Side-chain choices for a nanobody against a WYL domain-containing protein

A phenylalanine on one of the target's strands marks this site, its ring contacted by both CDR2 and CDR3 of the starting nanobody. The target is a WYL domain-containing protein from Clostridiaceae. All structures and outcomes here are computed predictions, and real binding may differ.

Target sequence: MYPQDYRRPCEVISYYKEGKVYPLKFRFYSVENAAYYVYEVEKIYYVLEEHSNGLTEKTFFVRGKRKRLKERHALYLDPRHKSWWILT

Starting binder: QVQLVESGGGVVQPGRSLRLSCAASGFTISNYFMGWYRQAPGKQRELVAYIFLNDFGTRYADSVKGRFTISRDNSKNTMYLQMNSLKPEDTAVYYCARIPLGRSSYIYWGQGTQVTVSS

Predicted complex (target, then binder):
């Protein structure tokens, strides 16, 4: 029972500068609410880098804004599939 | 080198309390998911509780909610599990773990500490 079991697919608009990735906007589908939740990244609190088997995996701990709400989210970037996941 | 060392297990009567400690070295615990797992004889290892960096919170297995509290002391690089109102069903080897967020990363385990709750 790892934290990976709490993640959902996430779509992220990001940019790359000097070899670093910066998430700007993200959205995910909430099955519980039958809706997409769309956020703008206001702040990146921390980037966790994990190194294993020649891979670097990054998790971005961010404050996202959706309408008037500000929420903390963790965005995982899978380097193998170049896919993003949101951790709940 | 990542190391996790559990302590604080023992034999106690039902209804009593124990506090488990997990001393970490080779990394800063406040930067990772840290958790407690337990494994009773003949059963699979199960997640009991985890704690996450900054203000992302804590979570508990339903079977321990309201009785167990996970916490950490960053100055000592140590995680704790306060176990109150212990039941015979809580009898297990308890493991400290650094839980990866990456799907390709390794989970790091301590060696475990025995907790026995007997009437």
């Amino acid at each position: 029972m790892y934290p990976q079991d709490y993640r959902r697919p996430c779509e992220v608009i990001s940019y790359y500068k000097e070899g670093k990735v910066y998430p700007l906007k993200f959205r995910f589908y909430s099955v519980e609410n039958a809706a997409y939740y769309v956020y703008e990244v206001e702040k990146i609190y921390y980037v966790l880098e994990e190194h294993s088997n020649g891979l670097t995996e990054k998790t971005f701990f961010v404050r996202g804004k959706r309408k008037r709400l500000k929420e903390r989210h963790a965005l995982y970037l899978d380097p193998r599939h170049k896919s993003w996941w949101i951790l709940t | 080198q990542v190391q996790l060392v559990e302590s604080g297990g023992g034999v106690v009567q039902p209804g009593r309390s124990l506090r488990l400690s997990c001393a970490a070295s080779g990394f800063t615990i406040s930067n990772y998911f840290m958790g407690w797992y337990r494994q009773a004889p003949g059963k699979q290892r199960e997640l009991v509780a985890y704690i996450f960096l900054n203000d992302f919170g804590t979570r508990y297995a339903d079977s321990v909610k309201g009785r167990f509290t996970i916490s950490r002391d960053n100055s000592k690089n140590t995680m704790y599990l306060q176990m109150n109102s212990l039941k015979p069903e809580d009898t297990a080897v308890y493991y400290c773990a650094r839980i990866p967020l990456g799907r390709s990363s390794y989970i790091y385990w301590g060696q475990g500490t025995q907790v026995t709750v007997s009437s």

Residues are numbered sequentially along each chain, without an antibody numbering scheme. Every replacement is made in the binder and compared with the best design so far.

Trial 1. Problem: What follows when L101Q puts a polar amide in CDR3? Solution: Predicted affinity decreases. The leucine lies against target L48, T59, F61 and L87, while its backbone hydrogen-bonds to target R7 and E50. The variant cannot be placed reliably, perhaps because glutamine suits this largely nonpolar patch poorly.

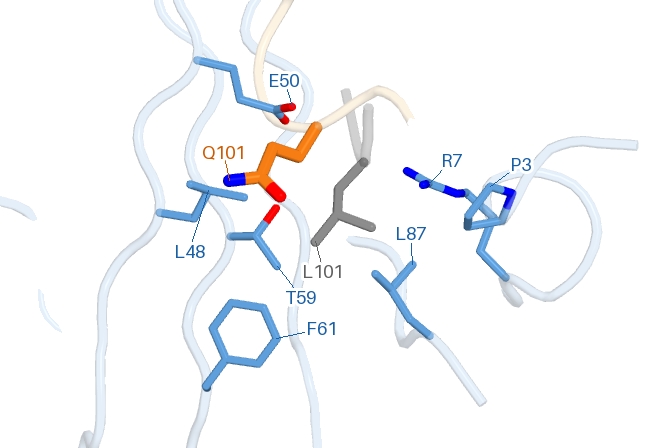
L101Q laid onto the earlier pose, with the old side chain gray, the new one orange, and target residues including L48, T59, F61 and L87 blue. Only one of the repeated predictions is pictured each time, with dashes for its possible hydrogen bonds; the text counts only contacts that most of the models share.

Trial 2. Problem: Y32F removes a hydroxyl from CDR1. How does the design fare? Solution: The replacement is predicted to be harmless. Tyrosine rests on target L48, whereas phenylalanine makes no consistent contact, suggesting that this interaction contributes little. Like every replacement that only matches the best design so far, it is not carried forward.

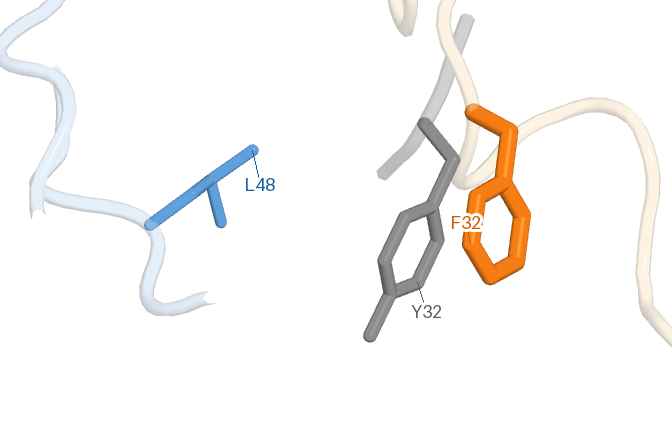
Y32F beside target L48.

Trial 3. Problem: What does a negative charge in CDR1, through N31D, do? Solution: Predicted affinity holds steady. The position loses its contact with target Y46. Elsewhere, binder F52 and L53 gain contacts with target A74 and L48, and binder R59 hydrogen-bonds to the backbone of target R72, which may offset the loss.

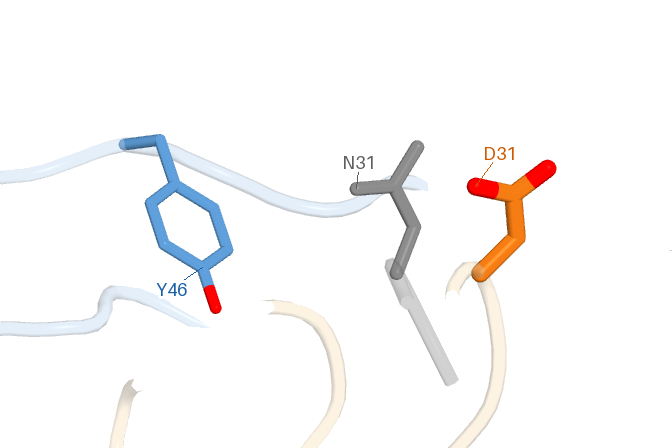
N31D near target Y46.

Trial 4. Problem: I107L moves a side-chain branch in CDR3. What is the effect? Solution: Little changes in predicted affinity. Both isomers lie against target Y2, which seems to accept either nonpolar shape.

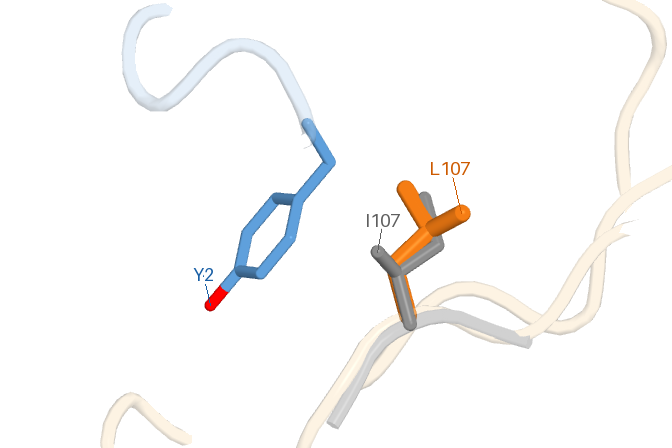
I107L and target Y2, with the old binder laid onto the new pose.

Trial 5. Problem: How does S105L, a larger and more hydrophobic CDR3 residue, compare? Solution: It is predicted to be harmless. Serine only grazes target E50, S52 and E57. Leucine settles against target E50 and S52, but binder I107 loses contact with target Y2, so gain and loss may cancel.

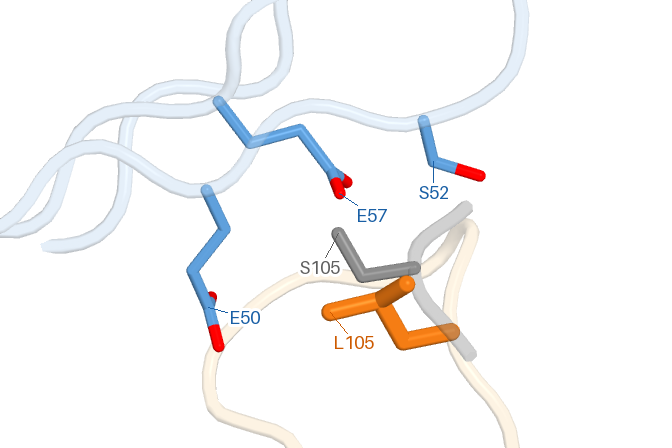
S105L with target E50, S52 and E57.

Trial 6. Problem: D55Y exchanges a CDR2 acid for an aromatic ring. What happens? Solution: Predicted affinity stays about level. The backbone hydrogen bond to target R72 persists, and the ring adds packing against target Y45 and R72. The contacts do not explain why this brings no benefit.

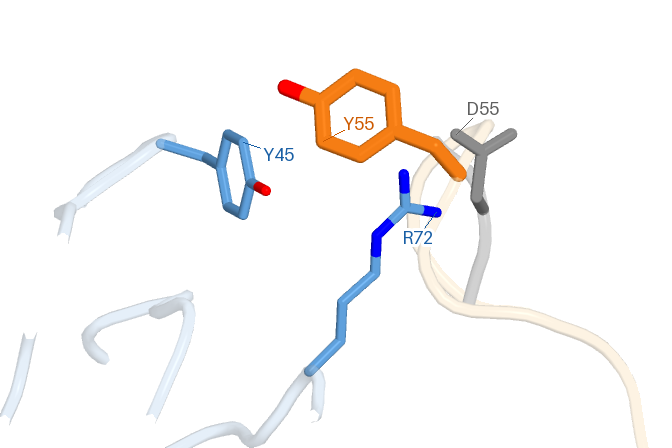
D55Y beside target Y45 and R72.

Trial 7. Problem: What comes of S104N, a longer polar side chain in CDR3? Solution: The prediction is that it is harmless. Serine's backbone hydrogen-bonds to target S52 and E57. Asparagine keeps the latter bond, touches target L55, E57 and R80, and adds side-chain hydrogen bonds to the last two. The cost of shedding water may balance these additions.

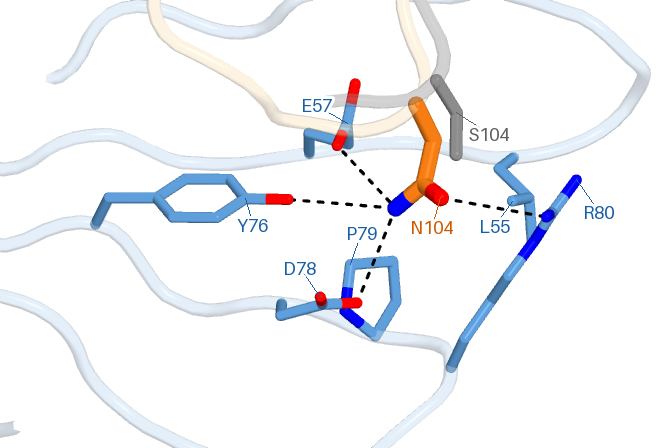
S104N among target residues including L55, E57 and R80.

Trial 8. Problem: G102V gives a CDR3 glycine a branched side chain. What is the result? Solution: This is predicted to be harmful. Glycine's backbone hydrogen-bonds to target E50, but with valine no dependable arrangement of the complex emerges. The loop may need glycine's small size or its unusual backbone freedom.

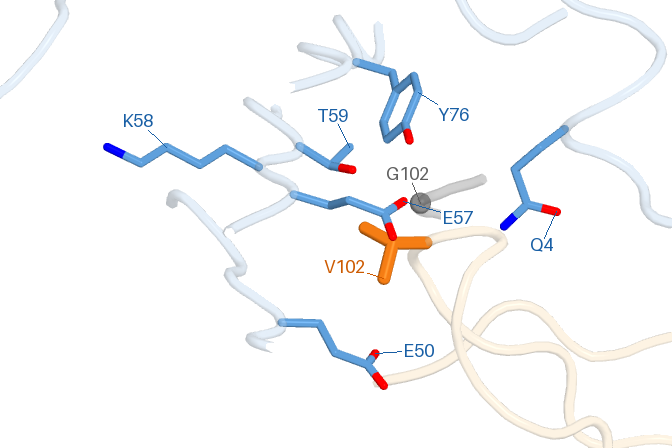
G102V with nearby target residues including E50, E57, T59 and Y76.

Trial 9. Problem: How does a polar ring fare at the same position, in G102H? Solution: Predicted affinity decreases. In place of the glycine-containing pose, with its bond to target E50, there is only an uncertain placement. Since histidine and valine differ chemically yet share an outcome, space or backbone shape is a likelier cause than polarity.

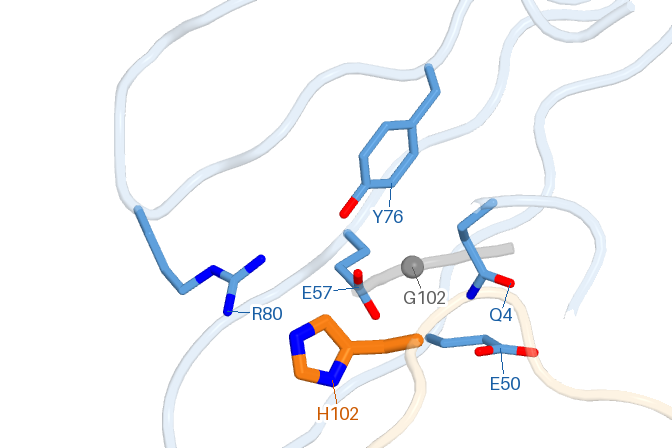
G102H near target Q4, E50, E57, Y76 and R80.

Trial 10. Problem: What does L101W, a large aromatic in CDR3, do? Solution: It is predicted to be harmful. Leucine fits against target L48, T59, F61 and L87, whereas the tryptophan variant has no trustworthy pose. Together with L101Q, this suggests that the patch selects for both moderate size and nonpolar character.

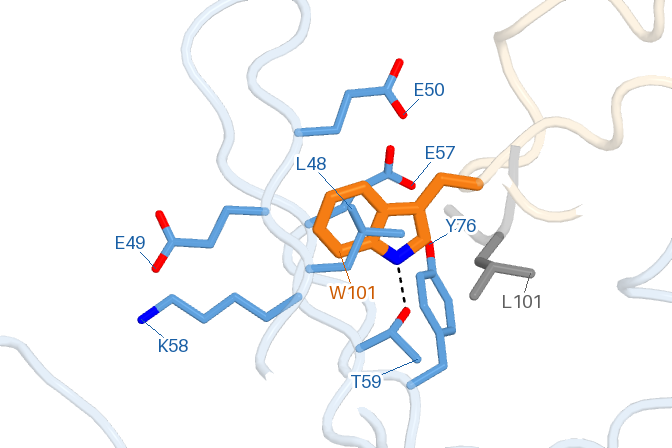
L101W with target residues including L48, E50, T59 and Y76.

Trial 11. Problem: R59K swaps one positive CDR2 side chain for another. What follows? Solution: Predicted affinity is essentially unchanged. Lysine preserves arginine's hydrogen bond to the backbone of target T88 and also leans on that residue, so either donor appears adequate. The starting binder remains the best design so far.

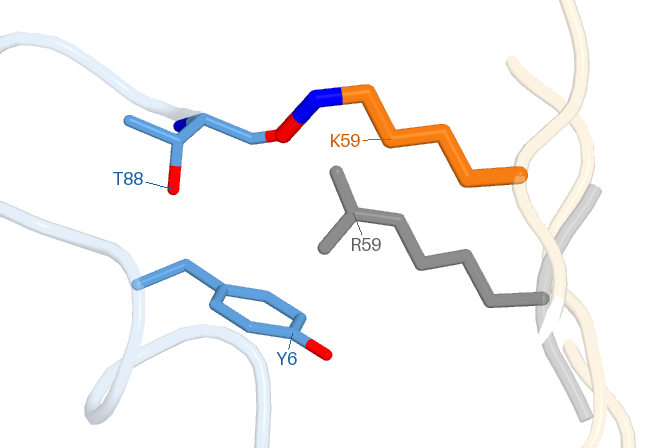
R59K beside target Y6 and T88.

Trial 12. Problem: How does the design respond to F33L, a smaller hydrophobic residue in CDR1? Solution: Predicted affinity increases, and F33L is carried forward. Phenylalanine touches target P3, while leucine meets target Y6. Binder F52, L53 and R59 gain packing against target A74, L48 and T88, respectively, although binder L53 leaves target Y46 and binder L101 leaves target L87. The smaller side chain may let the surrounding surface seat better.

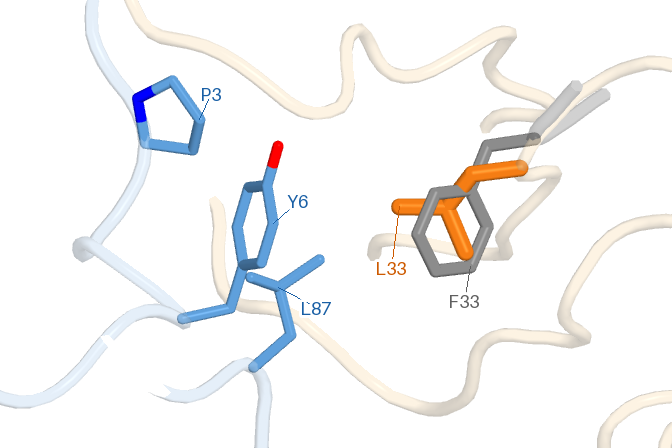
F33L with target P3, Y6 and L87.

Trial 13. Problem: N54F puts an aromatic ring in CDR2. What is the effect? Solution: The replacement is predicted to be harmful. Both residues contact target Y46, but other interactions shift. Gains include a salt bridge from binder D55 to target R72, while binder Y50, F52 and L101 lose packing against target T88, A74 and E50, respectively. The bulkier ring may unsettle the overall fit.

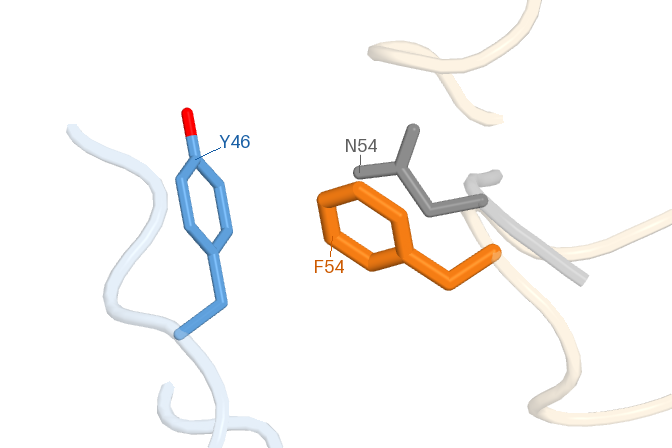
N54F beside target Y46.

Trial 14. Problem: What happens when R103E reverses a charge in CDR3? Solution: Predicted affinity decreases. In the best design so far, arginine forms a salt bridge with target D5 and lies against target R7, Y76 and W85, despite sharing R7's charge. Glutamate retains the backbone hydrogen bonds to target E57 and Y76, but loses the bridge and packing and approaches the negative target D78. Lost contacts and repulsion could both contribute.

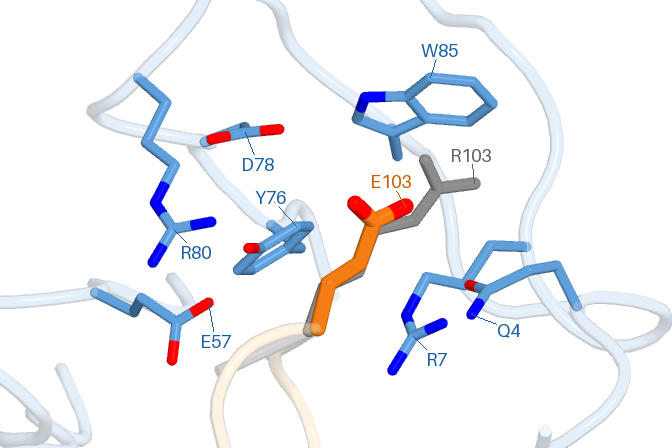
R103E among target residues including R7, Y76, D78 and W85.

Trial 15. Problem: How does an uncharged ring fare there, in R103F? Solution: It is predicted to be helpful and is kept, giving F33L+R103F. Phenylalanine preserves the packing against target R7, Y76 and W85 and the backbone bonds to target E57 and Y76, while binder L47 gains contact with target Y6. The salt bridge to target D5 disappears, as do backbone bonds from binder L101 and G102 to target E50. Filling this space without repelling target R7 plausibly outweighs those losses.

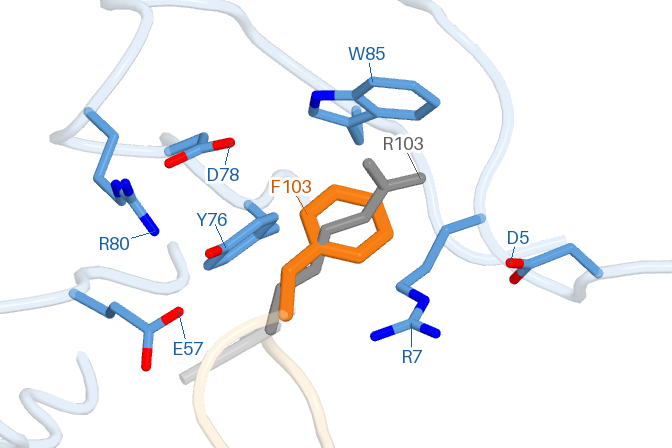
R103F with target residues including D5, R7, Y76 and W85.

Trial 16. Problem: D55S replaces a CDR2 acid with a small neutral residue. What results? Solution: Predicted affinity barely moves. Serine makes the same backbone hydrogen bond to target R72 as aspartate. As with D55Y, the interaction seems indifferent to the side chain.

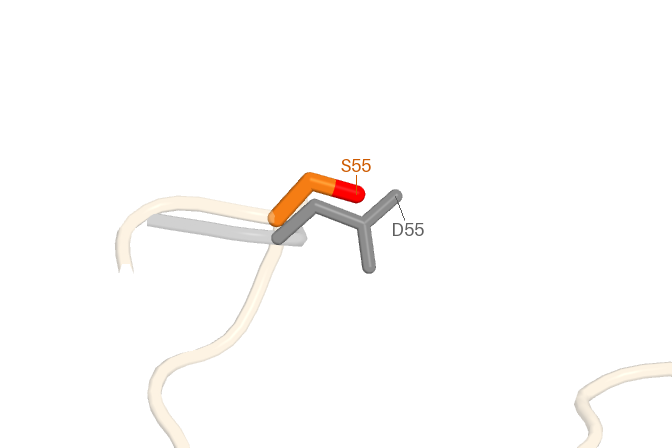
D55S, with no target residue close enough to be drawn.

Trial 17. Problem: What does G102Y do in the current CDR3? Solution: This replacement is predicted to be harmful. Glycine's backbone now hydrogen-bonds to target R7, whereas tyrosine rests against target E49, E50 and E57. New contacts form with target Y2 and D5, but binder L101 loses target F61, and binder F103 loses its packing with target W85 and backbone bond to target Y76. A side chain here probably displaces the loop, consistent with the valine and histidine results.

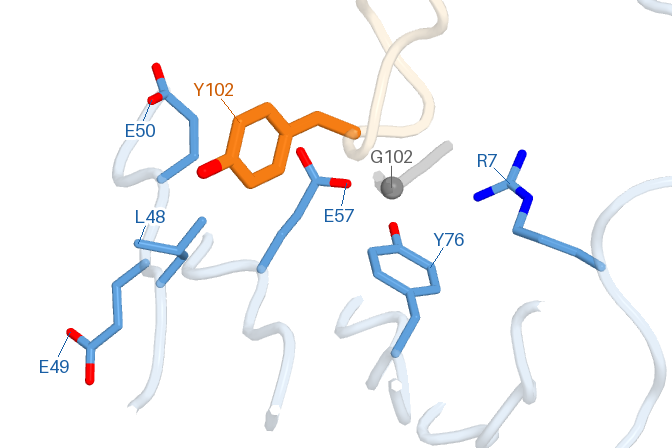
G102Y near target residues including R7, E49, E50 and E57.

Trial 18. Problem: I99L changes the branching of a CDR3 side chain. How does it compare? Solution: Predicted affinity increases, and I99L is kept. Both isomers touch target Y6, but binder framework residues Y37 and R45 gain hydrogen bonds to the backbone of target Q4, R45 through its own backbone. Leucine's shape may help the target's N-terminal segment settle against the framework.

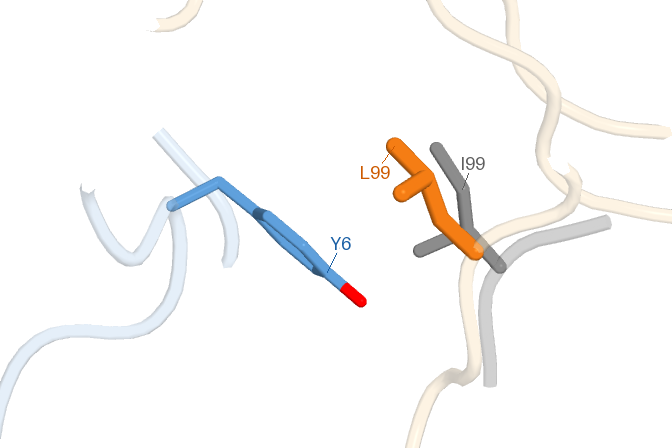
I99L beside target Y6.

The best design overall is F33L+I99L+R103F, whose predicted affinity is far higher than that of the starting binder.

Final binder: QVQLVESGGGVVQPGRSLRLSCAASGFTISNYLMGWYRQAPGKQRELVAYIFLNDFGTRYADSVKGRFTISRDNSKNTMYLQMNSLKPEDTAVYYCARLPLGFSSYIYWGQGTQVTVSS

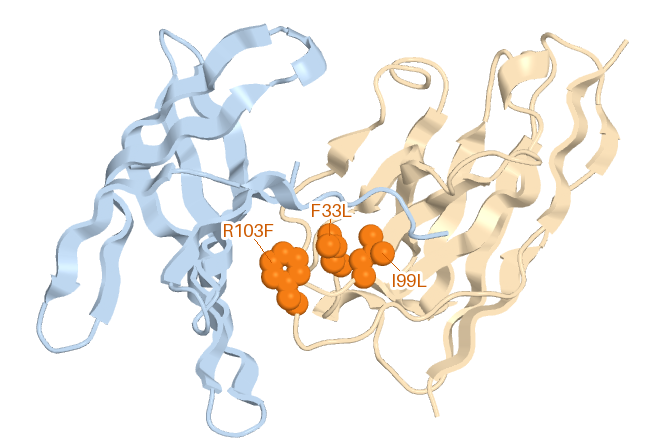
The whole final complex, with the target pale blue, the binder pale orange, and the side chains of F33L+I99L+R103F as orange spheres.

For this target, the predictions favor a CDR3 that fits closely against the strands. That means a medium-sized nonpolar leucine at binder position 101 against target T59 and F61, glycine at binder position 102, and an uncharged aromatic at binder position 103 against target R7, Y76 and W85. In CDR2, binder F52, L53 and F56 add hydrophobic cover around target F61. Near the target's N-terminus, the predictions favor leucines at binder positions 33 and 99 against target Y6, with the framework meeting target P3 and Q4.

Binder positions 31, 32, 55, 59, 104, 105 and 107 tolerate the replacements tried, without predicted gain even where contacts are added. In the binder, the predictions argue against adding a side chain at 102, a polar or oversized residue at 101, a negative charge at 103, and phenylalanine at 54.